Substitutions in an antibody Fv against a BRCT domain-containing protein

The target is a BRCT domain-containing protein from Clostridium sardiniense, possibly just one domain of it: MENNICKNIFDGKVIVFTGTMRESISKMREIAVNYGAKTPKAVSTRTNLVVVGKNPGKKLTKARELRIDVISEDEFWEKLSL

The starting Fv, with its heavy and light chains each numbered sequentially: VH: DVQLQESGPSLVKPSQTLSLTCSVTGDSGSFLVQSWIRKFPGNRLEYMGFVLFDGNTGYNPSLKSRISITRDTSKNQYYLDLNSVTTEDTATYYCANLAEGYWGQGTLVTVSA VL: DIVLTQSPATLSVTPGNSVSLSCRASQSVDDSLHWYQQKSHESPRLLIKYTDERASGIPSRFSGSGSGTDFTLSINSVETEDFGMYFCQQREKPIRTFGGGTKLEIK

Predicted complex (target, then binder):
């Protein structure tokens, strides 16, 4: 039985990480890729989700202007059932 | 402060299963992704696959029918099984945490009759 | 599979000169291209992550650039300790792939 049914939680999602988090942004990008995401540095009209830590700056502002869903670092881990 | 060490046999016969262990020491919190990579004679690197903190795995398609990567979080150990080996599987095998850039020393496994 | 093609296969340089190593991807990897150095009898050492971010402890003479399908590792004023193999790696897909390597050797 395969135990990786959640393998593609982010399949095809374009996710941008910004701000200061408990885990490094590099680590968070890597785990997101393993669950199917694309993780560019810049927010664009293709962005589906922005994950924010402390002091997220202009990327959060742009996400709100483009009406992109925004979640916290904790909410990101909750999507992975942590 | 994190250290990775590969262990297992250095010589395996064709058609057998190659089994390696990666032991991780050091205090670094959660271990999110562990990978296995091998280097063939002639310096070609091949990414074999990974296991995530939740047990999910991904395997190189060239190895998918032969490879299994597992973990034992209570021992902080990660395992590679490669079935039905041939001499073409002779390589140095590394375990690695690629996000942090930690690699083990590597262990040479020779597949020979 | 994303194929990474490194060129040249071998690059001879006199210490003190600067060099550039090329890595081309068969399809876009966005900025998810990393560089490793591997000297004889050592494990790979991460130099550059995500195109242009130096890993911890990497001297400033190493720099990376590029995007999409074309990437460059630059080494300003090569030192004798820099000779060895250099590999690129993509992390755009969960199954990573490596380039074939460039051997940097003394001229």
């Amino acid at each position: 039985m395969e135990n990786n049914i959640c393998k593609n939680i982010f399949d095809g999602k374009v996710i941008v990480f910004t701000g200061t988090m408990r885990e490094s942004i590099s680590k968070m990008r890597e785990i997101a890729v393993n669950y199917g995401a694309k993780t560019p540095k810049a927010v664009s009209t293709r962005t589906n989700l922005v994950v924010v830590g402390k002091n997220p700056g202009k990327k959060l502002t742009k996400a709100r202007e483009l009406r992109i869903d925004v979640i916290s670092e904790d909410e990101f881990w909750e999507k992975l059932s942590l | 402060d994190v250290q990775l060490q590969e262990s297992g046999p250095s010589l395996v016969k064709p058609s057998q299963t190659l089994s390696l262990t990666c032991s991780v020491t050091g205090d670094s919190g959660s271990f999110l992704v562990q990978s296995w990579i091998r280097k063939f004679p002639g310096n070609r690197l091949e990414y074999m696959g990974f296991v995530l903190f939740d047990g999910n795995t991904g395997y190189n398609p060239s190895l998918k029918s032969r490879i299994s990567i597992t973990r034992d979080t209570s021992k902080n150990q990660y395992y590679l099984d490669l079935n039905s080996v041939t001499t073409e599987d002779t390589a140095t095998y590394y375990c690695a945490n690629l996000a942090e850039g930690y690699w083990g020393q590597g262990t040479l496994v020779t597949v020979s009759a | 599979d994303i194929v990474l093609t490194q060129s040249p296969a071998t690059l001879s340089v006199t210490p003190g000169n600067s060099v550039s190593l090329s890595c081309r991807a068969s399809q876009s990897v966005d900025d998810s291209l990393h560089w490793y150095q591997q000297k004889s009898h050592e494990s790979p050492r991460l130099l550059i992550k995500y195109t242009d971010e130096r890993a911890s402890g990497i001297p400033s003479r190493f720099s990376g650039s590029g995007s999409g399908t074309d990437f460059t590792l630059s080494i300003n004023s090569v030192e004798t300790e820099d000779f060895g193999m250099y590999f690129c790696q993509q992390r755009e897909k969960p199954i990573r792939t490596f380039g074939g390597g460039t051997k940097l050797e003394i001229k």

Every structure and binding outcome here comes from computation rather than experiment.

According to the structural model, light D30->L leaves binding about where it was. This CDR-L1 aspartate only grazes target P40, and leucine does little more, brushing target K38 and P40. Some extra heavy-chain packing appears without clear benefit, so the starting design remains the reference, the best design so far.

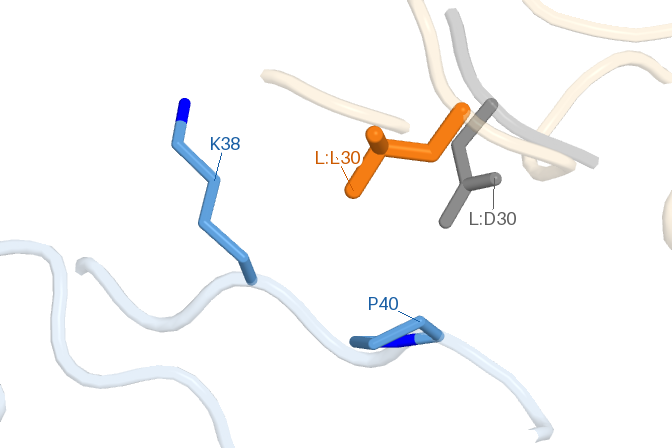
Light D30->L near target K38 and P40, with the old side chain gray, the new one orange and target residues blue. In every panel, a dashed line is a polar contact in that particular model; the text goes by what most predictions agree on, which may be fewer bonds.

Our calculations indicate that heavy A99->R with light K93->Y disfavors complex formation. In the reference, heavy A99 in CDR-H3 rests against target K27 and E30, while light K93 in CDR-L3 sits near the like charge of target K38. The mutant cannot be placed reliably on the target. Arginine may crowd or repel target K27, but either substitution could be responsible, and neither is kept.

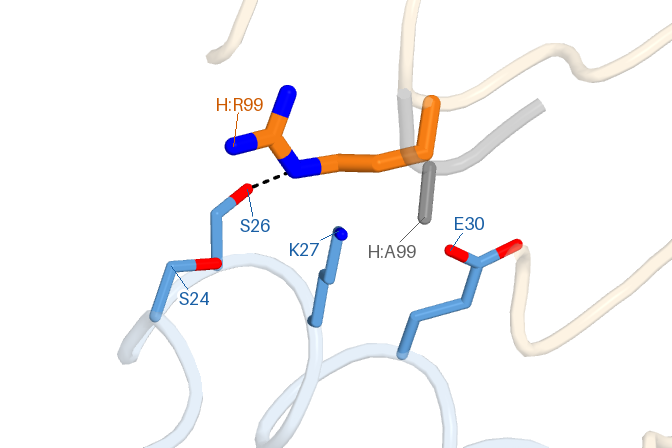
Heavy A99->R with target S24, S26, K27 and E30.

As far as predicted binding goes, heavy F50->W is detrimental. The CDR-H2 phenylalanine lies against target N34. Tryptophan's larger ring may not fit there, though the mutant yields no trustworthy complex in which to check. Phenylalanine stays.

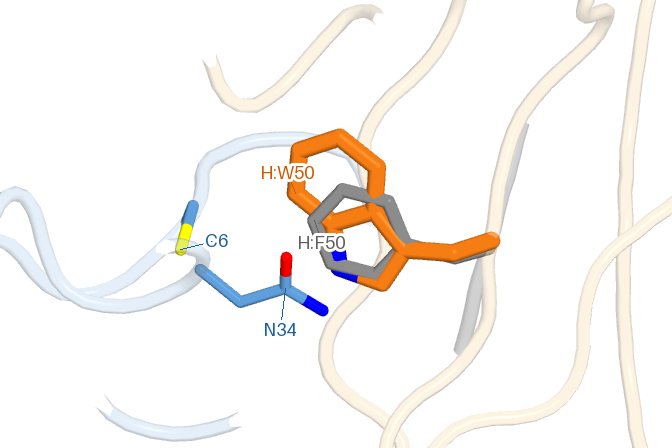
Heavy F50->W with target C6 and N34.

Heavy E100->D is a large predicted improvement on the reference. Both side chains lie against target K27 and form a salt bridge with it, so the contacts alone do not explain the gain. Aspartate is one methylene shorter, and may hold the charge pair with less flexibility or let CDR-H3 sit more comfortably. This mutant becomes the reference.

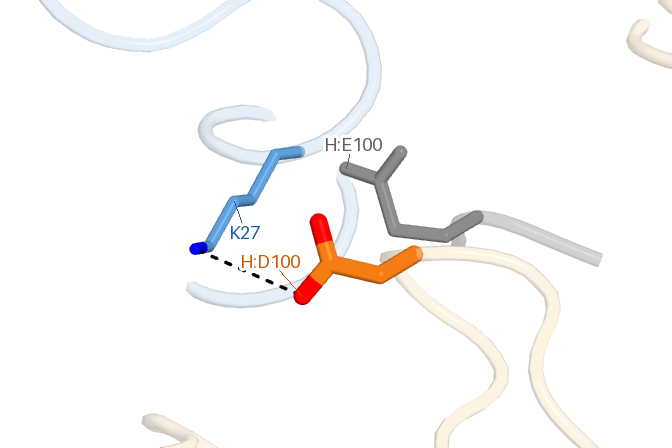
Heavy E100->D beside target K27.

With light Y50->N, modelled affinity rises. The CDR-L2 tyrosine leans on target S26 and R29, whereas asparagine hydrogen bonds to S26. A compact polar group plausibly suits this polar stretch of helix better than a ring. Elsewhere, the backbones of heavy L32 and F53 gain hydrogen bonds to target Y35, and heavy L98 settles against target E30, although light E53 loses its salt bridge to target K41. The reference now carries light N50 and heavy D100.

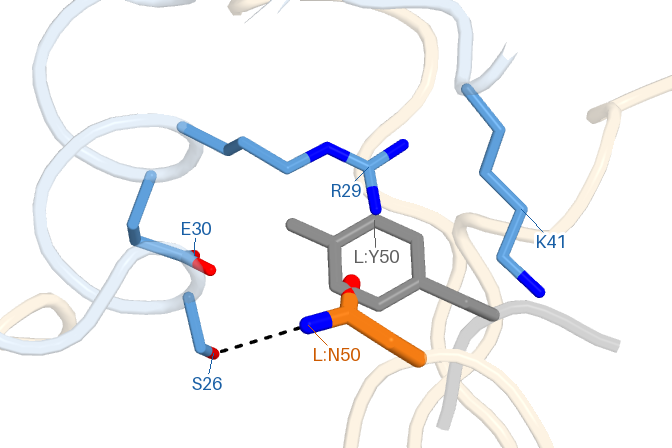
Light Y50->N with target S26, R29, E30 and K41.

In the structural model, light E92->Y sharply decreases binding. The CDR-L3 glutamate forms a salt bridge with target K38, while tyrosine simply lies against that lysine. New salt bridges form from light D30 to target R46 and from light D52 to target K41, but the recently gained heavy-chain contacts with target Y35 and E30 disappear. The trade appears to be a poor one, and the reference stands.

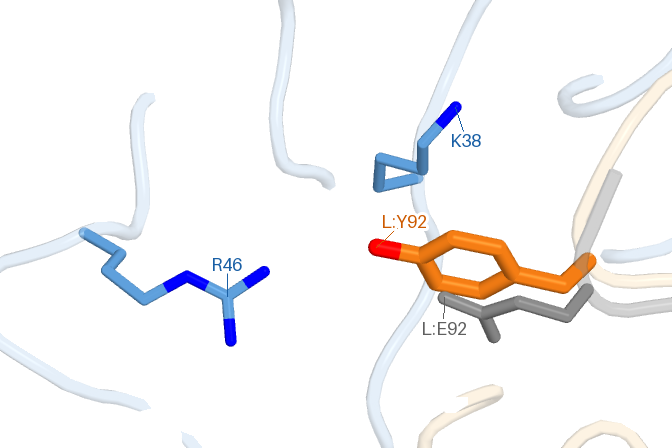
Light E92->Y with target K38 and R46.

Pairing heavy N56->S with light E92->Y strongly disfavors the complex in our calculations. In CDR-H2, serine rests on target C6, where asparagine only skims C6 and K7. Tyrosine again gives up the salt bridge to target K38, and the Fv shifts, bringing heavy D54 to target K7 and Y35. Serine's own effect is unclear, but it does not rescue the tyrosine, and the pair is dropped.

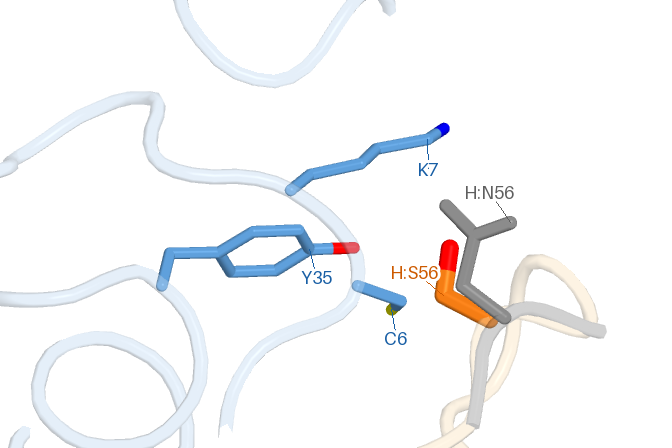
Heavy N56->S with target C6, K7 and Y35, the old binder laid onto the new pose.

For predicted binding, heavy L52->D with heavy Y59->L is highly detrimental. Heavy L52 in CDR-H2 covers target N34 and Y35, and aspartate replaces that packing with a hydrogen bond to Y35. Heavy position 59 goes from no stable contact to a faint one with target N4, and the Fv moves. Partly burying a charge in leucine's place may be costly, though the substitutions are not tested separately. Neither is retained.

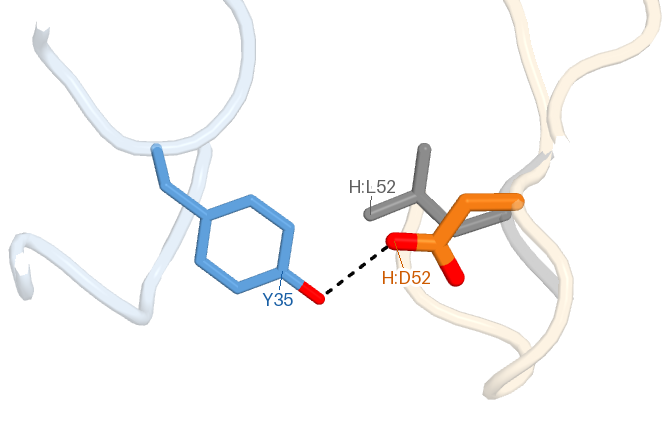
Heavy L52->D beside target Y35, the old binder laid onto the new pose.

Heavy F50->P with heavy F53->L is a large computed regression from the reference. Proline hardly reaches target N34, which the phenylalanine packs against. Heavy L53 makes no lasting contact, whereas F53 offers a backbone hydrogen bond to target Y35. Removing both rings probably leaves CDR-H2 a poorer fit, and proline may also distort its backbone. Both phenylalanines stay.

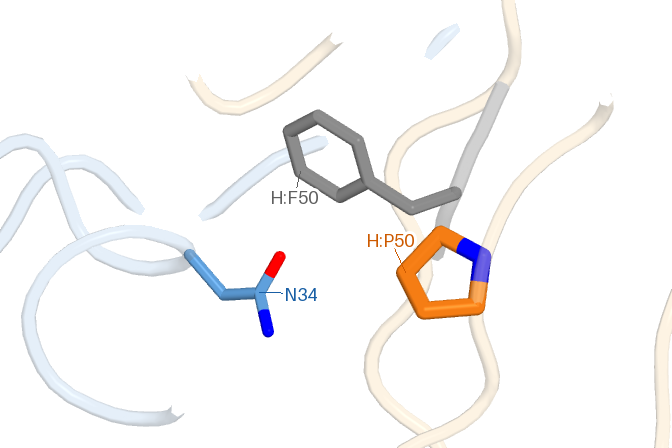
Heavy F50->P beside target N34.

When the binder takes heavy D54->E and heavy L98->I, its expected affinity falls steeply. Glutamate in CDR-H2 reaches target Y35 for a hydrogen bond, where aspartate has no consistent partner. In CDR-H3, isoleucine keeps little of leucine's packing against target E30, and the Fv repositions. Both substitutions preserve chemical class, which suggests that length or branching matters here. The reference is unchanged.

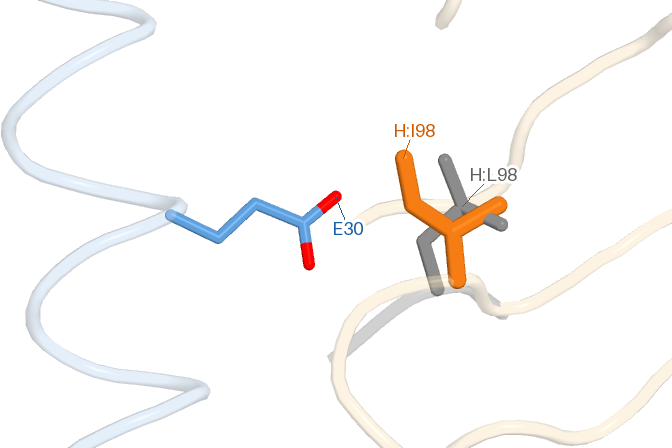
Heavy L98->I beside target E30, the old binder laid onto the new pose.

According to the model, heavy L32->V greatly decreases binding. This CDR-H1 leucine packs against target I31 and W77, and its backbone bonds to target Y35. Valine keeps only the I31 contact, and other heavy-chain contacts loosen. It is probably too short to span this hydrophobic patch, and leucine stays.

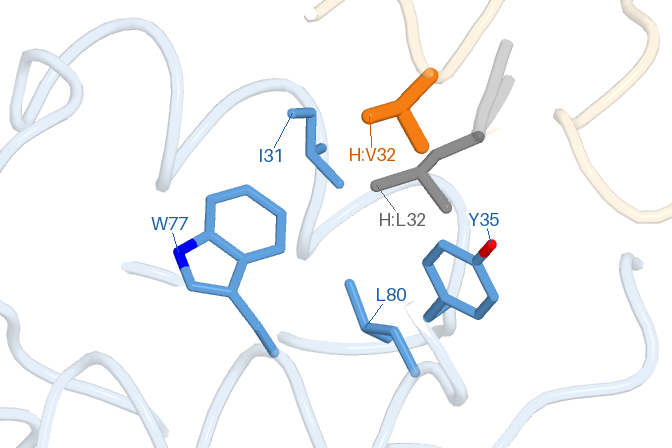
Heavy L32->V with target I31, Y35, W77 and L80.

Our calculations find heavy Y59->F roughly neutral toward complex formation. Neither ring holds a stable contact with the target from this CDR-H2 position, so the hydroxyl seems to contribute little. The reference keeps its tyrosine.

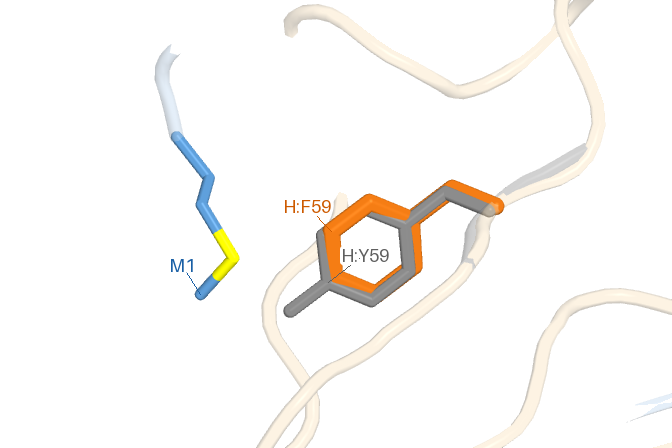
Heavy Y59->F with target M1.

As far as modelled binding goes, light H34->Q with light R91->H is very harmful. Light H34 in CDR-L1 hydrogen bonds to target E30, and light R91 in CDR-L3 forms a salt bridge with the same glutamate while lying against target R29 and V33. The new glutamine loses touch with the target, and the new histidine only brushes R29 and V33. Depriving target E30 of both partners is a likely cause, and the pair is discarded.

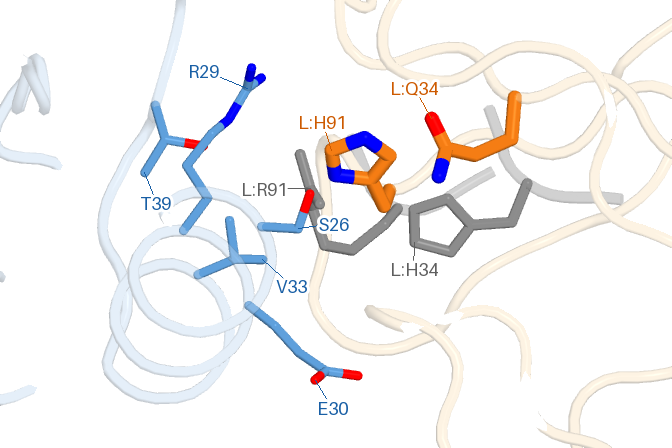
Light R91->H and light H34->Q with target S26, R29, E30, V33 and T39.

Heavy V33->T with heavy L52->N is predicted to be a large step back from the reference. The CDR-H1 valine and CDR-H2 leucine both pack against target N34 and Y35, with valine also meeting target I31. Both replacements hydrogen bond to target N34, asparagine also bonds to Y35, and the Fv shifts. The new bonds apparently cannot make up for the original nonpolar fit, and neither substitution is kept.

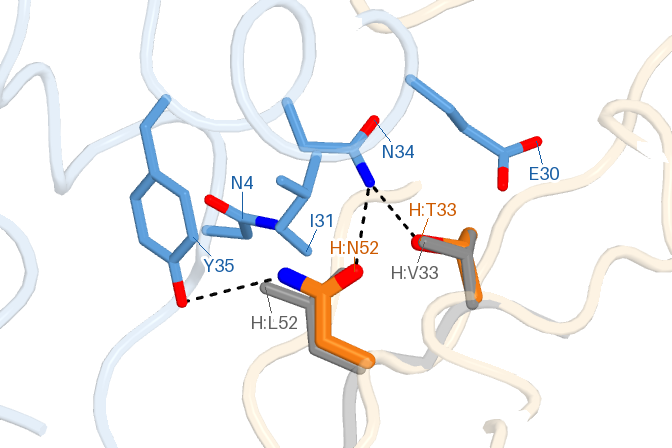
Heavy L52->N and heavy V33->T with target N4, E30, I31, N34 and Y35, the old binder laid onto the new pose.

Through light R91->A and light E92->Y, predicted affinity rises. Alanine only grazes target E30 and V33, giving up arginine's salt bridge but also removing a positive charge beside target R29. Tyrosine packs against target K38 in place of a salt bridge. Heavy T57 and Y59 gain backbone-to-backbone hydrogen bonds with target C6 and N4, and light D30 pairs with target R46. The bond from heavy L32 to target Y35 is lost here too, so it is evidently dispensable.

Light E92->Y alone fares far worse on the same reference, so alanine makes the difference when tyrosine is present, perhaps by easing repulsion or crowding. Alanine alone is untested. Unlike the light H34->Q, R91->H mutant, this one keeps light H34 bonded to target E30. Both substitutions are carried forward.

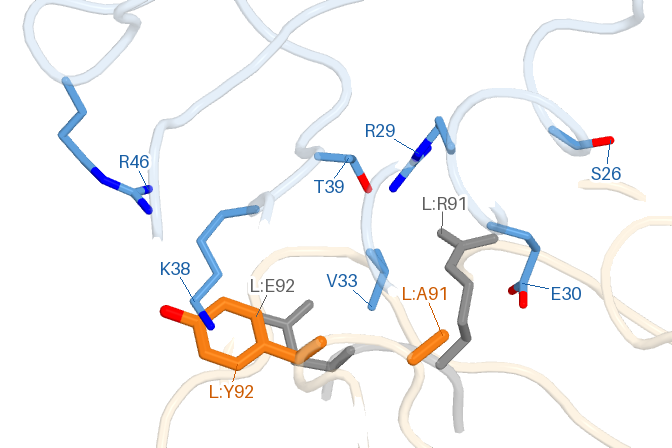
Light R91->A and light E92->Y with target S26, R29, E30, V33, K38, T39 and R46.

The best design overall combines heavy E100->D with light Y50->N, R91->A and E92->Y, and is predicted to bind far better than the start: VH: DVQLQESGPSLVKPSQTLSLTCSVTGDSGSFLVQSWIRKFPGNRLEYMGFVLFDGNTGYNPSLKSRISITRDTSKNQYYLDLNSVTTEDTATYYCANLADGYWGQGTLVTVSA VL: DIVLTQSPATLSVTPGNSVSLSCRASQSVDDSLHWYQQKSHESPRLLIKNTDERASGIPSRFSGSGSGTDFTLSINSVETEDFGMYFCQQAYKPIRTFGGGTKLEIK

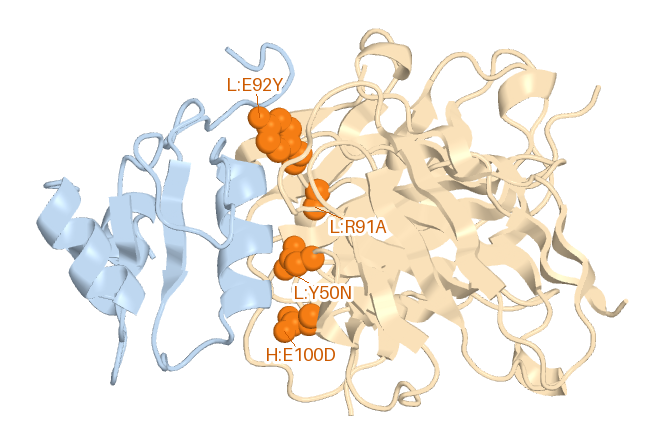
The whole final complex, with the target pale blue, the binder pale orange and side chains that differ from the start as orange spheres.

The predictions favor a largely nonpolar heavy-chain surface over target I31, N34, Y35, W77 and L82. That means leucine's reach at heavy 32, valine at 33, leucine at 52 and phenylalanines at 50 and 53, with the neighboring CDR-H2 backbone bonded to target N4 and C6.

Around that surface they favor compact polar partners: aspartate at heavy 100 for target K27, and asparagine at light 50 near target S26 and R29. In the best model, light H34 and R96 hold target E30, while light D30, D31, D52 and E53 meet the positive charges of target R29, K41 and R46. Tyrosine at light 92 suits target K38 when light 91 is alanine, but not when it is arginine.

The predictions argue against tryptophan at heavy 50 and valine at heavy 32. Less certainly, since these come from paired substitutions, they also disfavor polar side chains at heavy 33 and 52, arginine at heavy 99, and replacing light H34 and R91 together.